The target is an RNA-binding protein from Bacillus sp. V3-13.

Target sequence: MFSCHLLSTQQGLISDDIPKVVWDTAEPESIIDIIVKLNLLPSKGEARKMIQNGGIRVNGEKMNDIHSRIAVQGETIIQVGKRKFVKLLGNNQGVN

Starting nanobody, numbered sequentially along its chain: EVQLVESGGGLVQAGGSLRLSCVASGITIGFSLMAWYRQPPGNERDWVATIHGGATTYADSVKGRFTVSRDNAKNTLYLQMNSLEPEDTATYYCWDNYNAIWGQGTLVTVSS

All structures and effects on binding described here are computed predictions, not measurements.

## Variant 1: S32H

S32H, in the binder's CDR1, ranks better than the start and becomes the reference, the design on which further edits are made. The starting nanobody cannot be placed reliably on the target, whereas this one can. H32 only grazes target N39, so its contacts do little to explain the gain.

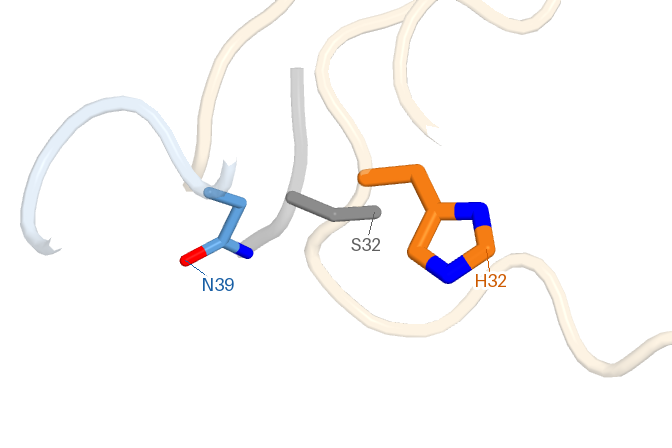
S32H near target N39, with the old side chain in gray, the new one in orange and target residues in blue. Dashes in these pictures mark polar contacts in a single prediction; a bond that most other predictions lack is treated as absent in the text.

## Variant 2: G53R

With G53R in CDR2, the modelled interface deteriorates, and glycine stays. G53 has no consistent target contact, yet arginine leaves the docking uncertain. The loop may need glycine's flexibility or lack room for a long, charged side chain.

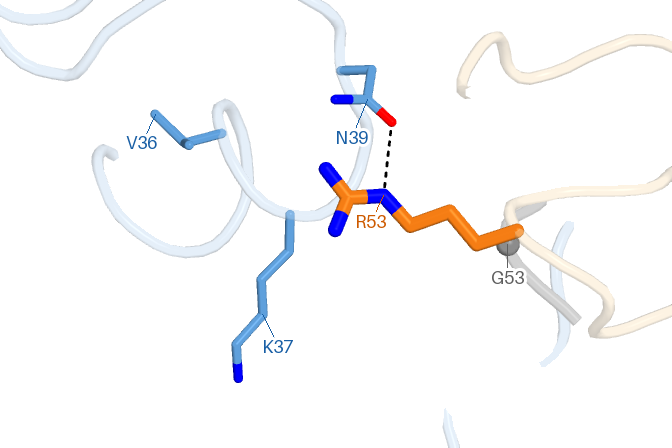
G53R with target V36, K37 and N39.

## Variant 3: L33W

L33W in CDR1 ranks far worse and is discarded. Leucine rests against target P19 and V86, and with tryptophan no dependable complex forms in the model. Both side chains are hydrophobic, so the indole's bulk is the likely problem.

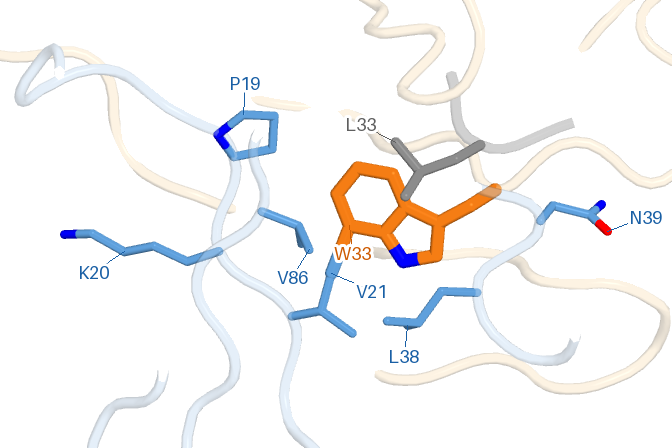
L33W with target P19, V21, L38, N39 and V86.

## Variant 4: A35N

The modelled interface deteriorates sharply with A35N in CDR1, so alanine is retained. A35 just brushes target P19, while the variant has no reliable placement. A larger, polar amide may fit poorly beside the proline ring.

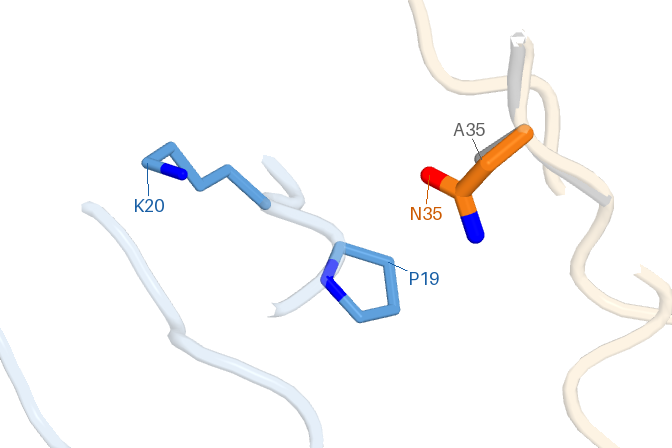
A35N overlaid on the reference pose, with target P19 and K20.

## Variant 5: T57S

T57S in CDR2 ranks better and is carried forward. Both residues hydrogen-bond to the backbone of target V22, but packing moves from target K20 to V21 and V22. Binder H52 also gains contact with target V21, while binder Y98 loses its backbone hydrogen bond to target K84. Removing the methyl group may let CDR2 settle more closely along the target strand.

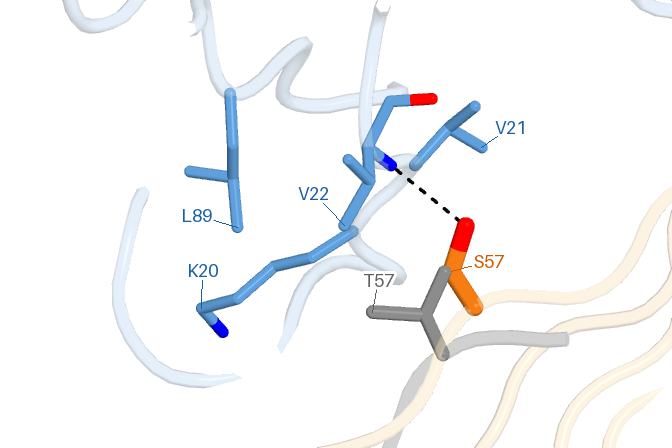
T57S with target K20, V21 and V22.

## Variant 6: H52T/A55I/N97F

H52T/A55I/N97F improves the modelled interface and gives a new reference. In CDR3, N97 touches target P19 and hydrogen-bonds to the F85 backbone; phenylalanine instead lies against target L40, V80, K84 and F85, a largely nonpolar group suited to an aromatic ring.

In CDR2, T52 keeps histidine's packing against target V21 and L38, but trades a hydrogen bond to the target's K37 backbone for bonds to its L38 backbone and N39. I55 skims target V21 and V22, where alanine has no lasting contact. Binder Y98 regains its bond to target K84 and loses contact with L40. The edits arrive together, so none can take the credit alone.

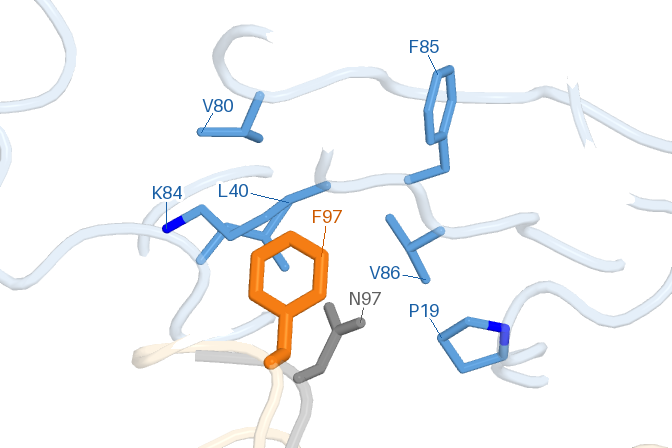
N97F with target P19, L40, V80, K84 and F85.

## Variant 7: T52N/F97Y

T52N/F97Y ranks far worse, leaving the reference unchanged. Docking becomes unreliable, so the new contacts cannot be read. Asparagine may miss threonine's hydrogen bonds to target L38 and N39, or tyrosine may bury an unpaired hydroxyl near target L40 and V80.

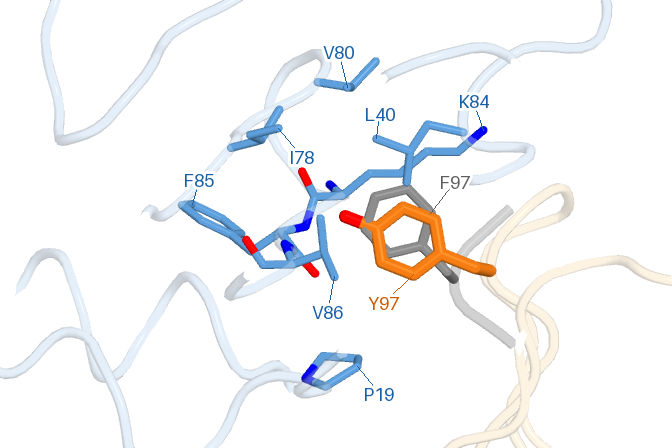
F97Y with target L40, I78, V80, K84 and F85.

## Variant 8: L33Q

L33Q causes a large deterioration in the modelled interface and is dropped. Leucine covers target P19, whereas glutamine yields no convincing complex. Since the two are of similar size, the result suggests that this position needs a nonpolar side chain.

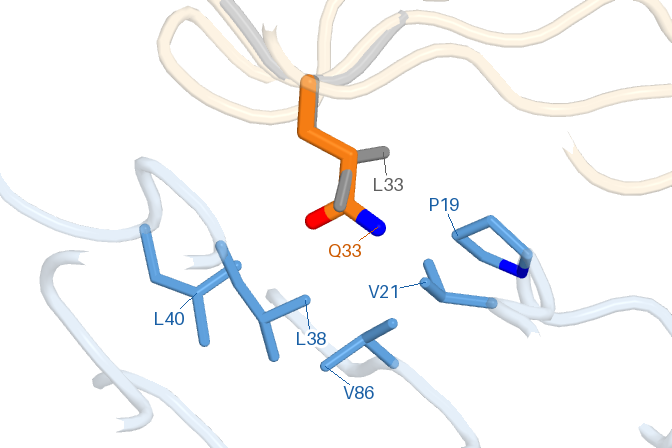
L33Q overlaid on the reference pose, with target P19, L40 and V86.

## Variant 9: F31Y/T52V/Y98F

Spanning all three CDRs, F31Y/T52V/Y98F ranks worse and is not kept. Y31 preserves the backbone hydrogen bond to target N39. V52 still meets target V21 and L38 but, lacking a hydroxyl, loses threonine's hydrogen bonds. F98 keeps its backbone bond to target K84 while giving up packing against L41 and P42, and binder F97 loses target V80. Any of these losses could contribute.

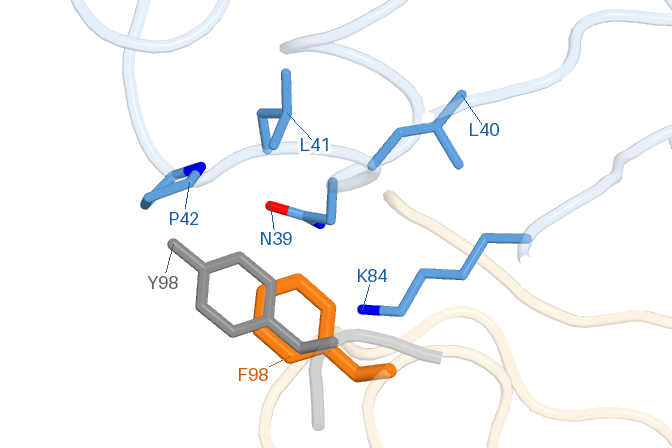
Y98F with target L41, P42 and K84.

## Variant 10: G30S/F31K/G54T/Y98L

The modelled interface improves with G30S/F31K/G54T/Y98L, and all four edits enter the reference. Binder positions 30 and 54 make no steady contact before or after. K31 retains the backbone bond to target N39, and L98 reproduces tyrosine's packing against target L41 and P42 and its backbone bond to K84. These unchanged contacts leave the gain unexplained.

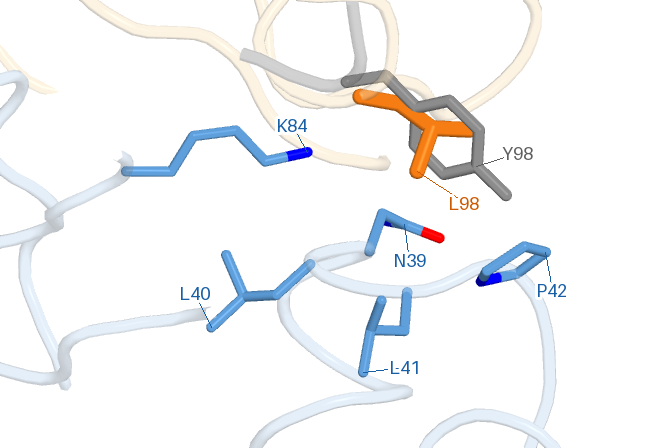
Y98L with target L41, P42 and K84.

## Variant 11: L33Y/T50V/T52S/L98M

L33Y/T50V/T52S/L98M ranks far worse and is set aside. Y33 exchanges leucine's contact with target P19 for N39, L40 and V86. In CDR2, V50 touches target P19 but loses threonine's hydrogen bond to the K20 backbone, and S52 keeps its hydrogen bonds without packing against target V21 and L38. M98 makes the same contacts as leucine.

The nanobody also shifts: its E44 reaches target L13 and S15, and its R45 forms a backbone bond with L13. Binder Y37 lets go of target D17, and binder K31 loses its bond to target N39. Weaker anchoring by CDR2 may allow this movement, though no edit is isolated.

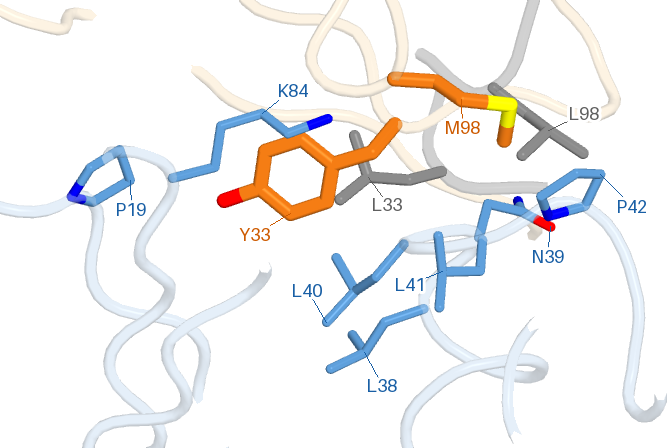
L33Y/L98M with target P19, N39, L40, L41, P42 and K84.

## Variant 12: T28I/L33F

T28I/L33F, both in CDR1, ranks better and becomes the reference. F33 keeps leucine's contact with target P19 and adds N39, L40 and V86. Meanwhile, binder K31 loses its bond to target N39, and binder T52 its packing against target V21. Position 28 has no steady contact either way, so the likelier explanation, though untested alone, is that the phenyl ring covers more of a mostly nonpolar patch without tryptophan's bulk.

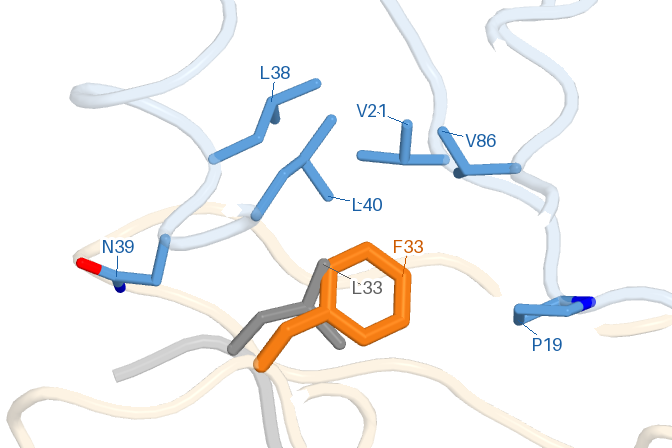
L33F with target P19, N39, L40 and V86.

## Variant 13: H32Y/G53V/F97Q

With H32Y/G53V/F97Q the modelled interface deteriorates greatly, and the reference stands. The variant has no trustworthy placement. H32 and G53 only brush target N39, so putting a polar amide where F97 meets target L40, V80, K84 and F85 is a plausible cause. Valine could also strain CDR2.

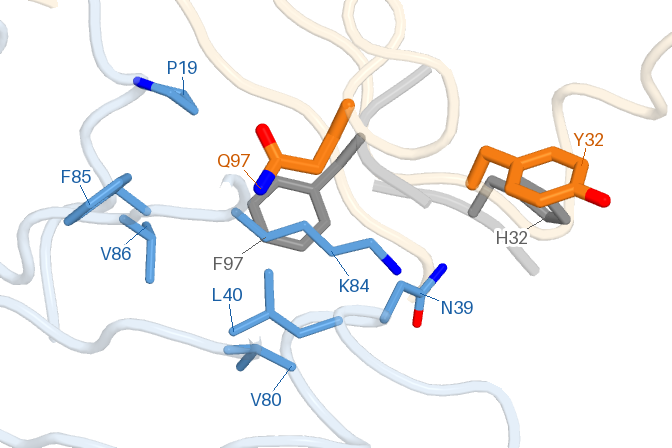
H32Y/F97Q with target N39, L40, V80, K84 and F85.

## Variant 14: K31R/F33K/G53S/F97I

K31R/F33K/G53S/F97I ranks far worse and is rejected. Its docking is too uncertain to assign contacts. Lysine brings charge to the position facing target P19 and V86, and isoleucine may not fill the space beside target V80 and F85. The other two edits replace residues that only graze target N39.

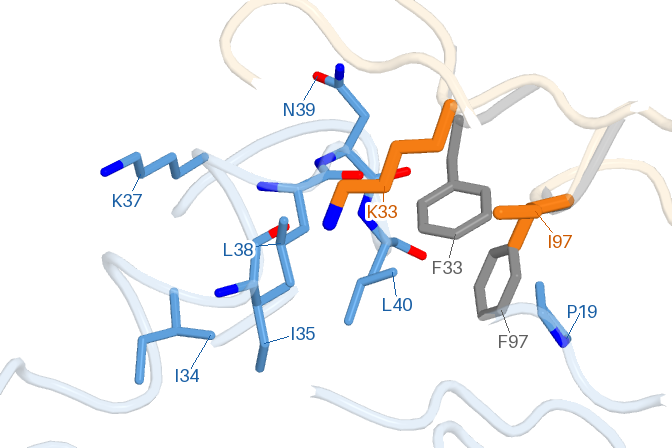
F33K/F97I overlaid on the reference pose, with target P19, L38, N39 and L40.

## Variant 15: K31N/T52Q/F97T

A steep deterioration of the modelled interface follows K31N/T52Q/F97T, which is not carried forward. No clear binding mode emerges. K31 has little contact to lose, but glutamine may be too long to copy T52's bonds to target L38 and N39, and threonine offers much less nonpolar surface than F97.

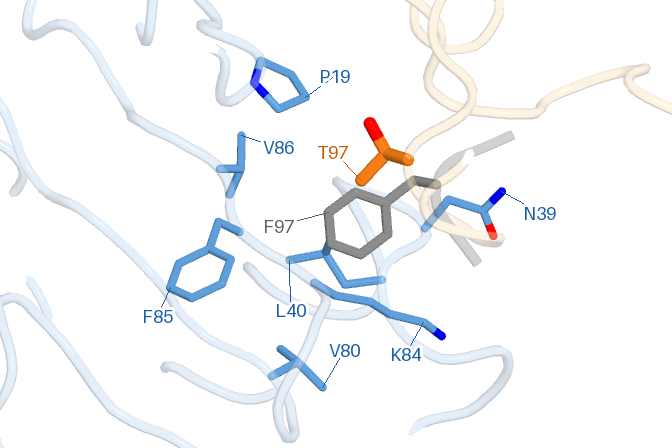
F97T with target L40, V80, K84 and F85.

## Variant 16: F33W/G53S/F97I

F33W/G53S/F97I ranks far worse than the reference, which is retained. Both phenyl rings that meet target L40 are replaced, and the nanobody no longer docks reliably. Their replacements are hydrophobic, suggesting that shape matters too, as with L33W alone. Losing G53 may add to the cost.

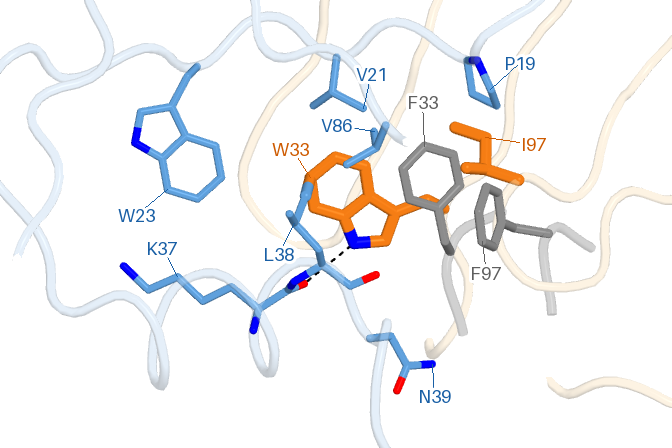
F33W/F97I with target P19, V21, L38, N39 and V86.

## Variant 17: K31N/H32S/T52H/F97N

The modelled interface deteriorates severely with K31N/H32S/T52H/F97N, and none of the edits is kept. Placement on the target is uncertain. The CDR1 edits alter residues in light contact with target N39, while the others restore the starting residues, probably forfeiting the hydrogen bonds and aromatic packing gained in variant 6.

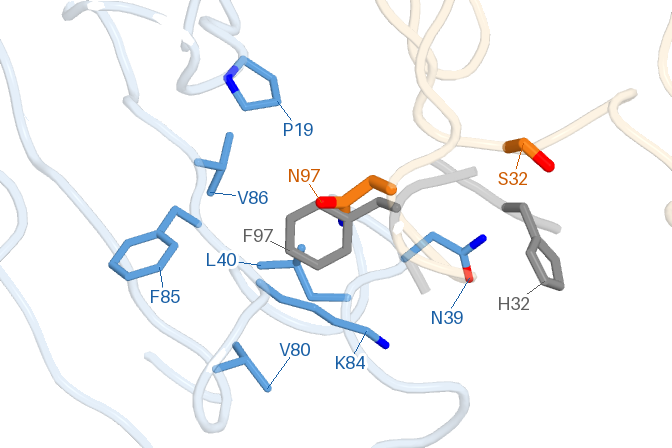
H32S/F97N with target N39, L40, V80, K84 and F85.

## Variant 18: F33A/T52V

F33A/T52V ranks far worse and is discarded. The model finds no dependable arrangement for the complex. Alanine removes the ring covering target P19, N39, L40 and V86, and valine cannot supply a hydroxyl for bonds to target L38 and N39. Both losses may matter.

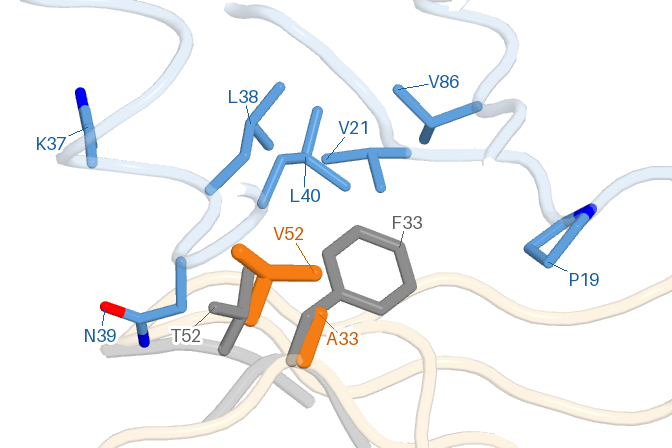
F33A/T52V with target P19, L38, N39, L40 and V86.

## The final design and what the target favors

Variant 12 is the best design overall, ranking far better than the start, with a confidently predicted interface. It carries T28I/G30S/F31K/S32H/L33F/H52T/G54T/A55I/T57S/N97F/Y98L.

Final sequence: EVQLVESGGGLVQAGGSLRLSCVASGIIISKHFMAWYRQPPGNERDWVATITGTITSYADSVKGRFTVSRDNAKNTLYLQMNSLEPEDTATYYCWDFLNAIWGQGTLVTVSS

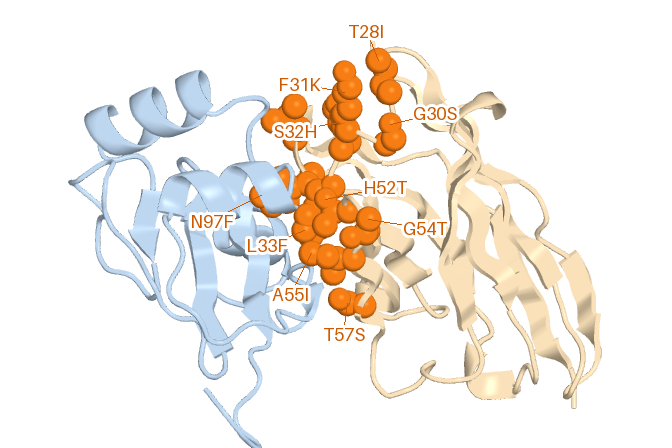
The final complex, with the target in pale blue, the binder in pale orange and side chains that differ from the start as orange spheres.

The predictions favor phenylalanine at binder positions 33 and 97, the first against target P19, N39, L40 and V86, the second against L40, V80, K84 and F85. Binder W47 and W95 also surround target P19, and binder Y37 bonds to the backbone of target D17, though these three are never varied. Leucine suffices at binder position 98, touching target P42 while its backbone bonds to K84.

Along CDR2, the favored designs use small hydroxyl side chains to engage the target's backbone: T50 with target K20, T52 with target L38 (and also N39), and S57 with target V22. Binder I55 adds packing against target V21. In CDR1, histidine is preferred to serine at 32, for reasons the contacts leave unclear.

The predictions argue against tryptophan or glutamine at binder position 33, asparagine at 35 and arginine at 53, each tested alone. Every variant that replaces T50, T52 or F97 also ranks worse, so keeping them is favored, although that evidence comes only from combined edits.